Engineer: What is the target?

Analyst: A putative transcriptional regulator from Nonomuraea, possibly just one domain of it. The site is mostly helices and loops, with a little strand.

Engineer: The target sequence is: MSSDQPEPVVPRWTFLTHHARVLLEIARDPEARVRDVAAGIGITERTVQTIVKDLHEAGYLTRERIGRRNHYKLNPDQHFRYPTEADMPVRRLIDMFAERDLHNSP

The starting antibody Fv is: VH: EVQLVESGGDLVKPGGSLKLSCAASGFPISKFGMSWVRQTPDKRLEWVATITSKRGTPYYPDTVKGRFTISRDNAKNTLYLQMSSLKSEDTAMYYCTRDLGKAILFGIYFLYWGQGTSVTVSS VL: NIMMTQSPSSLAVSAGEKVTMNCKSSQSLQSSIVSKPNLAWYQQKPGQSPKLLIYWAKKRYSGVPDRFTGSGSGTDFTLTISSVQTEDLAVYYCHQSAPQYSPTFGGGTKLEIK

In silico complex, binder last:
């Protein structure tokens, strides 16, 4: 039985990595659960955990567990990693999406 | 047009319980942070509770934690505040608010406010 | 908790005059997440609910007249009305929502028009 509607097209590449997306989700909610971050981005929980480990090892966040919840503390003054933007703190990325999130529409 | 209409305010005795409702229209409540803010008789404003947009994570000040529960029904587009163990200092006008943004870490800015519902806790 | 102190508690001015009111926090409101202070100003006219005027200390919300200006950083913030209008009669509240603290309001500044 064929469907009347085409399947959604997922782009083959995007400007942001999933590392950026996970960082931004944590900036929005520092008590985010791994499963909710994964669902929000559309990646596996294992991938989220790997990314959180990468972000921690690179100094972008620390994590503590309070009961069954993670609590994250971000270090937004840590710089981007690739040489072309290494002079900029990742706070600049967070600011950009905070501005968009606060843009009010009716 | 965005509208928030609170209801359920009443006169209750200390130790009592009350459930407030806020019917929202013009936007889906699941897309924005929603809060309760109260104004006491001396006109002081106090934040009471916030529920986050996607995950529905509740946050409370120590003054009400354990006694108040914020919740929502996305299908009915309605926000709730369940209050228990009420005290005289809980007497206030209770406002339902919608946050300007979607993430509390970028700041909570109470953009839309209802007209309020009055709660009086007195013997 | 962060204490927010507003001054003066009340003032009366004539229409057309410039008004400045102050808001001080007991600790810095520099955000641990974004580069903007998480400070807002609200206006509450008699018999009405509060209304957002300013967010991020300086950004006017859509439709707020140019005569309203927010300024300041750290612990010291001001709201200035460059030429007060009769409809500006209200209580003005500052509010902080920095992520490291529970949100708190100042006690308000009542503005009356002579």
């Amino acid at each position: 039985m064929s469907s009347d509607q085409p399947e959604p097209v997922v782009p083959r590449w995007t400007f942001l990595t999933h590392h950026a997306r996970v960082l931004l989700e944590i900036a929005r909610d520092p008590e985010a659960r791994v499963r909710d971050v994964a669902a929000g981005i559309g990646i596996t929980e294992r991938t989220v955990q790997t990314i959180v480990k990468d972000l921690h090892e690179a100094g972008y966040l620390t994590r503590e567990r309070i009961g069954r919840r993670n609590h994250y503390k971000l270090n937004p003054d840590q710089h981007f990693r690739y040489p072309t933007e290494a002079d900029m703190p990742v706070r600049r990325l967070i600011d950009m999406f905070a501005e968009r999130d606060l843009h009010n529409s009716p | 047009e965005v509208q928030l209409v609170e209801s359920g305010g009443d006169l209750v005795k200390p130790g009592g319980s009350l459930k407030l409702s806020c019917a929202a229209s013009g936007f889906p409540i699941s897309k924005f942070g929603m809060s309760w803010v109260r104004q006491t008789p001396d006109k002081r404003l106090e934040w009471v509770a916030t529920i986050t947009s996607k995950r529905g994570t509740p946050y409370y000040p120590d003054t009400v934690k354990g006694r108040f529960t914020i919740s929502r029904d996305n299908a009915k587009n309605t926000l709730y505040l369940q209050m228990s163990s009420l005290k005289s200092e809980d007497t206030a006008m209770y406002y339902c608010t919608r946050d300007l943004g979607k993430a509390i870490l970028f700041g909570i800015y109470f953009l839309y406010w209802g007209q309020g519902t009055s709660v009086t806790v007195s013997s | 908790n962060i204490m927010m102190t507003q001054s003066p508690s009340s003032l009366a001015v004539s229409a057309g005059e410039k008004v400045t009111m102050n808001c001080k926090s007991s600790q810095s409101l520099q955000s641990s997440i974004v580069s903007k202070p998480n400070l807002a100003w609200y206006q509450q006219k008699p018999g009405q609910s509060p209304k957002l005027l300013i967010y991020w200390a300086k950004k006017r919300y859509s439709g707020v007249p140019d005569r309203f200006t927010g300024s300041g950083s750290g612990t010291d913030f001001t709201l200035t009305i460059s030429s007060v209008q009769t409809e500006d009669l209200a209580v003005y509240y500052c509010h902080q929502s920095a992520p490291q603290y529970s949100p708190t309001f100042g006690g308000g500044t009542k503005l009356e028009i002579k």

Analyst: Numbering runs sequentially along the heavy chain (HC) and light chain (LC). All structures and binding effects here are model predictions, which experiments might contradict. The starting design has no reliable pose, so its contacts are unknown.

Engineer: What does HC Y59F+F106I do?

Analyst: The calculation disfavors it. Removing a hydroxyl in CDR-H2 and an aromatic ring in CDR-H3 leaves the pose unsettled, with no contacts to explain why it fares worse.

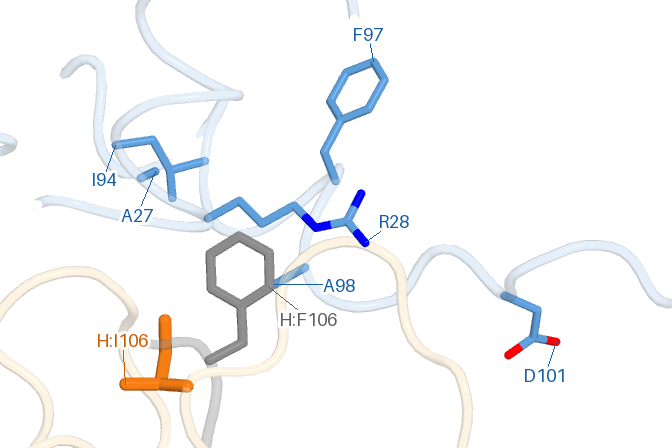
HC F106I near target A27, R28, I94 and D101, with the old side chain gray, the new orange and target residues blue. Only one of the repeated predictions is pictured each time, with dashes for its possible hydrogen bonds; only those that persist from model to model count as bonds in the text.

Engineer: And HC K54R + LC S32K, in CDR-H2 and CDR-L1?

Analyst: The predicted effect is neutral, so the start remains the working design. HC R54 grazes target G40, and the LC K32 backbone hydrogen-bonds to target R91, a bond that needs no lysine side chain.

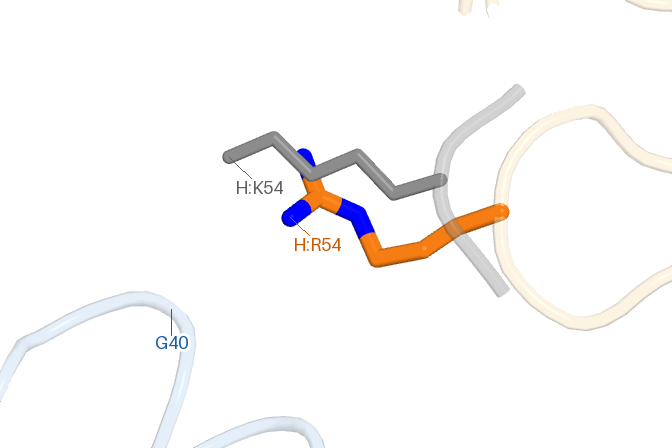
HC K54R with target G40.

Engineer: What about HC I104K+Y109R + LC Y55M?

Analyst: The predicted effect is negative. CDR-H3 gains two positive charges and the LC framework loses a ring, but without a dependable pose the cause is unclear.

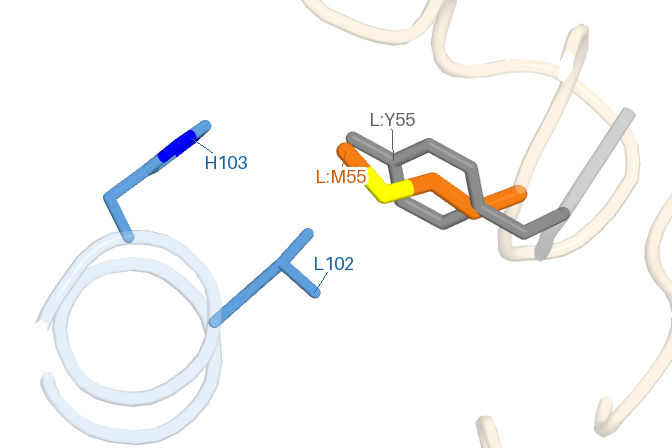
LC Y55M with target L102 and H103.

Engineer: How does HC F106W + LC V34L fare, enlarging two hydrophobic side chains?

Analyst: The calculation favors the pair, which becomes the working design. HC W106 lies against target A27, R28, I94, A98 and L102 and hydrogen-bonds to D101. LC L34 meets target I94, D95 and A98, its backbone bonding to R91. Together they probably bury a largely nonpolar patch, though their shares can't be separated.

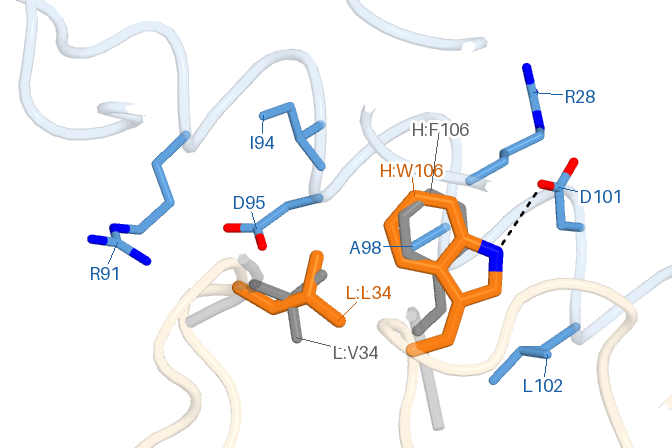
HC F106W + LC V34L with target R91, I94, A98, D101 and L102.

Engineer: LC I33 rests on target L74, P76 and I94, with a backbone bond to R91. What if it shrinks, in LC I33V?

Analyst: The prediction is about level, and isoleucine stays. Valine only brushes those residues, and LC S32 loses its backbone bond to target R91. A new salt bridge from HC K54 to target E25 may compensate.

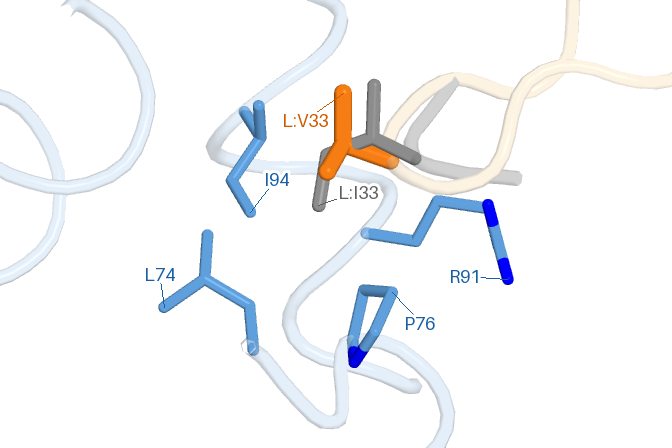
LC I33V with target L74, P76, R91 and I94.

Engineer: Framework residue LC Y55 touches target L102. What does LC Y55G do?

Analyst: It is disfavored by the calculation, and the pose becomes uncertain. Glycine removes the whole side chain, which probably both covers that leucine and supports neighboring binder loops.

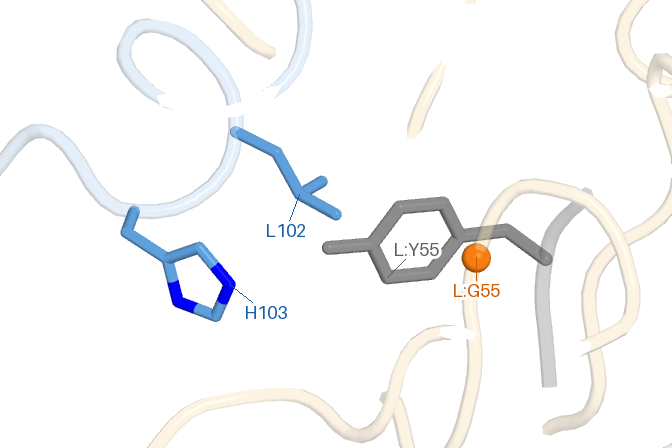
LC Y55G with target L102 and H103.

Engineer: Next is HC T57S+A103K. HC T57 has no consistent contact, while HC A103 sits against target R28.

Analyst: The predicted effect is negative, with no reliable pose left. A long, positive lysine may crowd or repel that arginine, though the other edit could contribute.

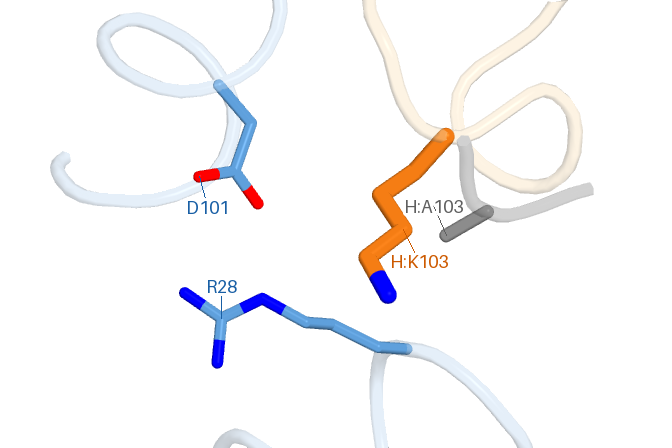
HC A103K with target R28 and D101.

Engineer: And HC L100I + LC S31G? The leucine contacts target L102 and bonds through its backbone to target S105; the serine just skims target R91.

Analyst: The calculation disfavors this round, and the pose again loses definition. Isoleucine's branch near the backbone might disturb CDR-H3, or glycine might loosen CDR-L1.

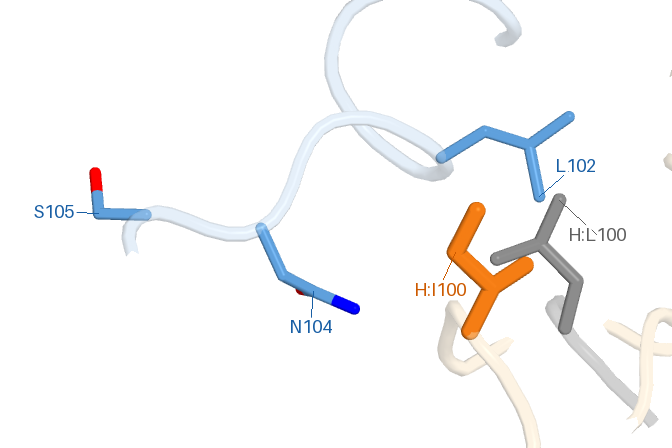
HC L100I with target L102, N104 and S105.

Engineer: HC R55 forms salt bridges with target D29 and E31 and bonds to the E31 backbone, but lies near positive R69. What about HC R55F + LC I33V, which also trims the side chain on target L74, P76 and I94?

Analyst: The calculation sees little difference, so neither is kept. HC F55 settles on target A32, D36 and V37, while HC T52 bonds to target D29 and HC K54 pairs with target E25. LC V33 retains only its backbone bond to target R91, and LC S32 loses its own. The new contacts may offset the lost ones.

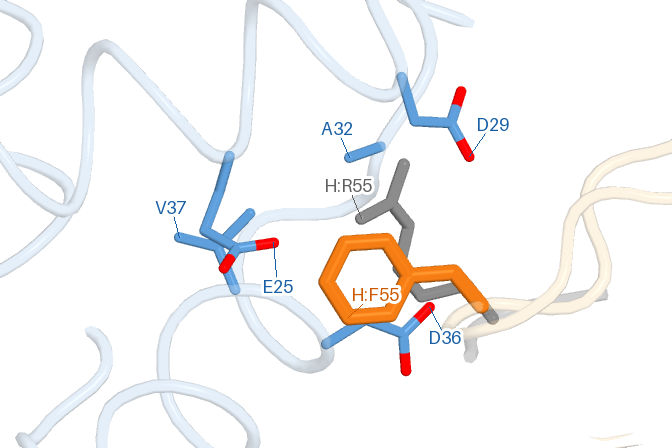
HC R55F with target D29, A32, D36 and V37, the old binder overlaid on the new pose.

Engineer: What if the same LC edit has another partner, in HC D99S + LC I33V? The aspartate makes no lasting target contact.

Analyst: Here the predicted effect is negative. HC S99 makes none either, while LC V33 still reaches target R91 and I94. Since valine alone is neutral, suspicion falls on losing the aspartate, which may help shape CDR-H3.

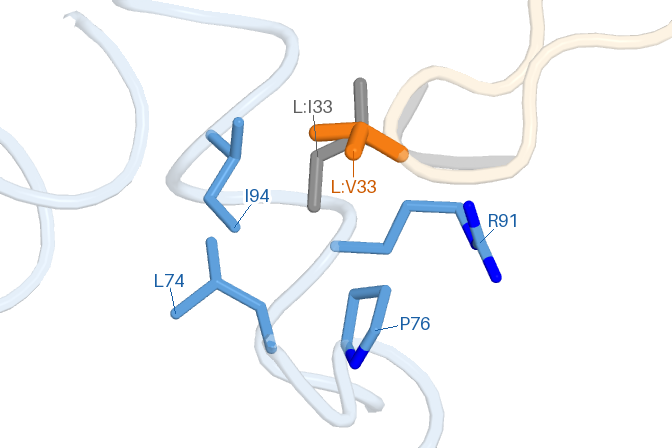
LC I33V with target L74, P76, R91 and I94.

Engineer: HC W106 spans the patch from target A27 to L102 and bonds to D101. How does HC W106Y compare?

Analyst: About evenly in the calculation, and tryptophan stays. Tyrosine covers less, touching target A98, D101 and L102, but keeps the D101 hydrogen bond. An aromatic ring with a donor group may be what matters, and isoleucine offers neither.

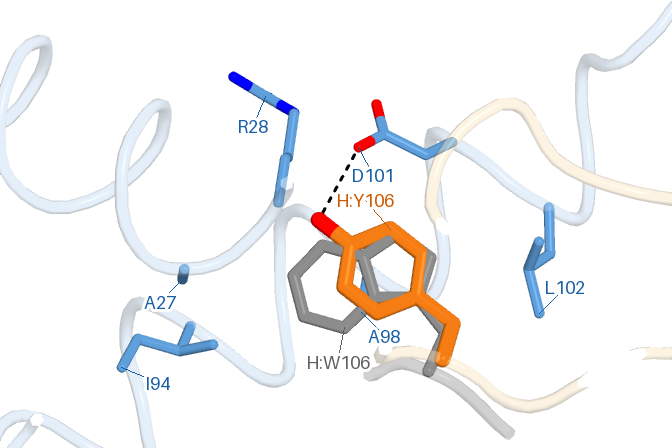
HC W106Y with target A27, R28, I94, A98, D101 and L102.

Engineer: HC L105 leans on target P30. What does HC L105S do?

Analyst: Its predicted effect is positive, and it joins the working design. Serine nestles against target R28 and hydrogen-bonds to the A27 and R28 backbone. HC W106 adds packing with target D101, and HC Y109 with target L102. A small hydroxyl seems to suit exposed backbone at this helix end, perhaps letting CDR-H3 sit closer.

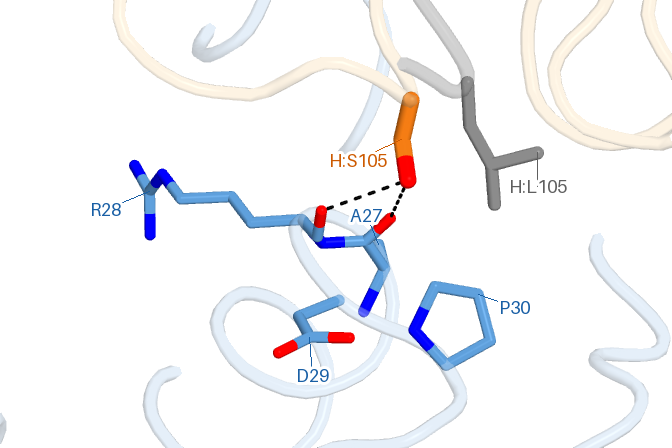
HC L105S with target A27, R28, D29 and P30.

Engineer: And HC Y109W + LC I33T? The tyrosine contacts target L102, and the isoleucine now has only its backbone bond to target R91.

Analyst: The predicted effect is neutral, so both are set aside. HC W109 hardly reaches target L102, LC T33 keeps the bond and meets target I94, and HC Y112 bonds to the target P106 backbone. These small shifts may cancel.

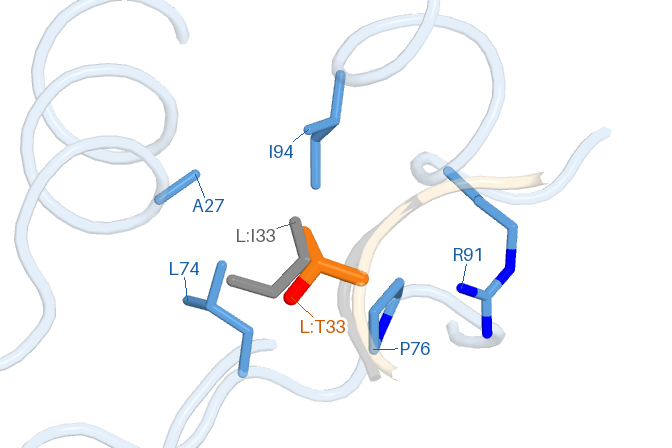
LC I33T with target L74, P76, R91 and I94.

Engineer: What about HC R55K + LC L34M? The arginine now pairs with target D29 and touches D36, still near R69. The leucine covers target I94 and A98, with a backbone bond to R91.

Analyst: The pair is disfavored by the calculation. HC K55 loses the salt bridge and merely grazes target R33 and D36, without the replacement packing phenylalanine finds. LC M34 keeps its backbone bond but loses its packing. Either loss could be responsible.

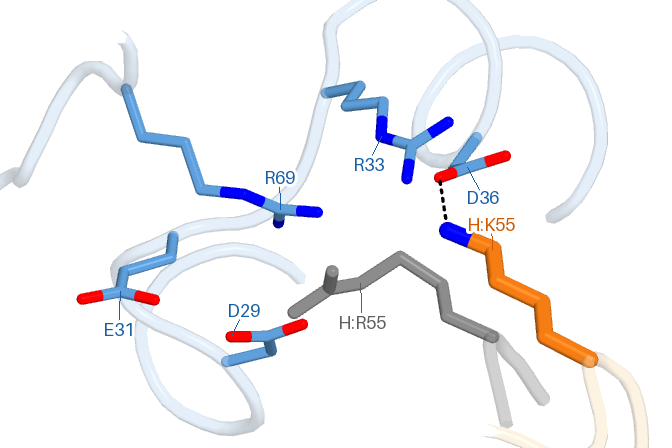
HC R55K with target D29, R33, D36 and R69.

Engineer: LC S32 lightly touches target P76 and R91, and LC I33 bonds to R91 by its backbone. What does LC S32Q+I33L do?

Analyst: The calculation favors it, and both edits carry forward. Both backbones bond to target R91, while LC L34 gives up that bond. LC L33 packs against target A27, L74 and I94. Leucine may fit this hydrophobic spot better than isoleucine, valine or threonine, which branch nearer the backbone, but glutamine could share the credit.

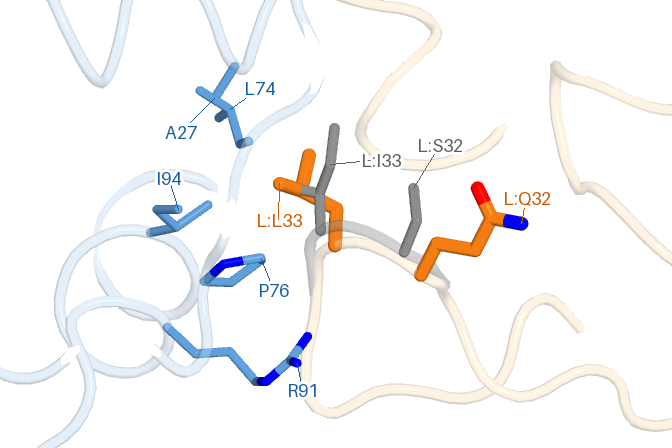
LC S32Q+I33L with target A27, L74, R91 and I94.

Engineer: And HC F32Y+K102R+A103S? The phenylalanine, in CDR-H1, rests on target P106, the lysine has no stable contact, and the alanine touches target R28.

Analyst: The predicted effect is positive, and all three are kept. HC Y32 stays on the proline, and HC R102 also lacks a stable contact. HC S103 remains against target R28 and adds a hydrogen bond to its backbone, while HC R98 gains one to target S105. Those bonds plausibly help, but no edit is isolated.

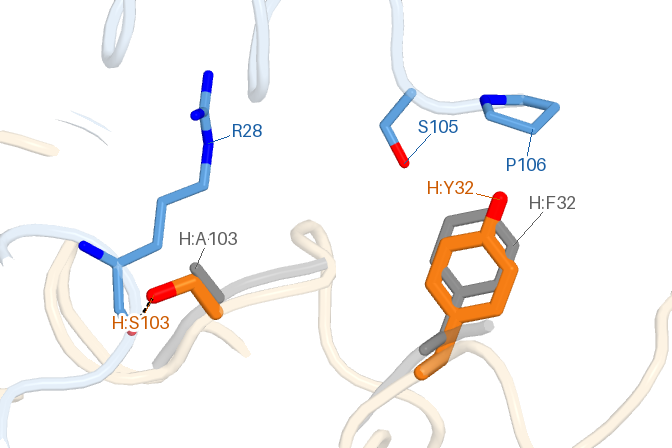
HC F32Y+A103S with target R28, S105 and P106.

Engineer: Which design is best overall?

Analyst: This one, carrying HC F32Y+K102R+A103S+L105S+F106W + LC S32Q+I33L+V34L. The calculation favors it by a wide margin over the start, though confidence in its interface is moderate.

Its sequence is: VH: EVQLVESGGDLVKPGGSLKLSCAASGFPISKYGMSWVRQTPDKRLEWVATITSKRGTPYYPDTVKGRFTISRDNAKNTLYLQMSSLKSEDTAMYYCTRDLGRSISWGIYFLYWGQGTSVTVSS VL: NIMMTQSPSSLAVSAGEKVTMNCKSSQSLQSQLLSKPNLAWYQQKPGQSPKLLIYWAKKRYSGVPDRFTGSGSGTDFTLTISSVQTEDLAVYYCHQSAPQYSPTFGGGTKLEIK

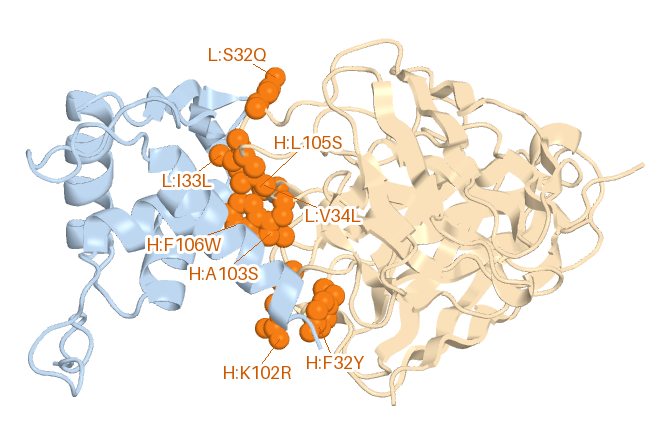
The whole final complex, target pale blue and binder pale orange, with changed side chains as orange spheres.

Engineer: So what does this target want from a binder?

Analyst: The predictions favor nonpolar cover over target A27, L74, I94, A98 and L102. That comes from tryptophan or tyrosine at HC 106, also bonding to target D101, and leucines at LC 33 and 34, supported by HC L100, HC Y109, LC Y55 and LC W56. Small hydroxyl side chains suit the target backbone around R28, most clearly at HC 105 and probably at HC 103.

Around that core, the CDR-L1 backbone bonds to target R91, LC S35 to target D95, and LC K36 pairs with target E99. HC R55 pairs with target D29 and E31, though phenylalanine appears tolerated there, and HC Y32 and R98 hold the target's tail.

The predictions argue against stripping LC Y55. Less firmly, since these edits come in combinations, they argue against lysine at HC 55 or 103, isoleucine at HC 100 or 106, methionine at LC 34, and losing HC D99.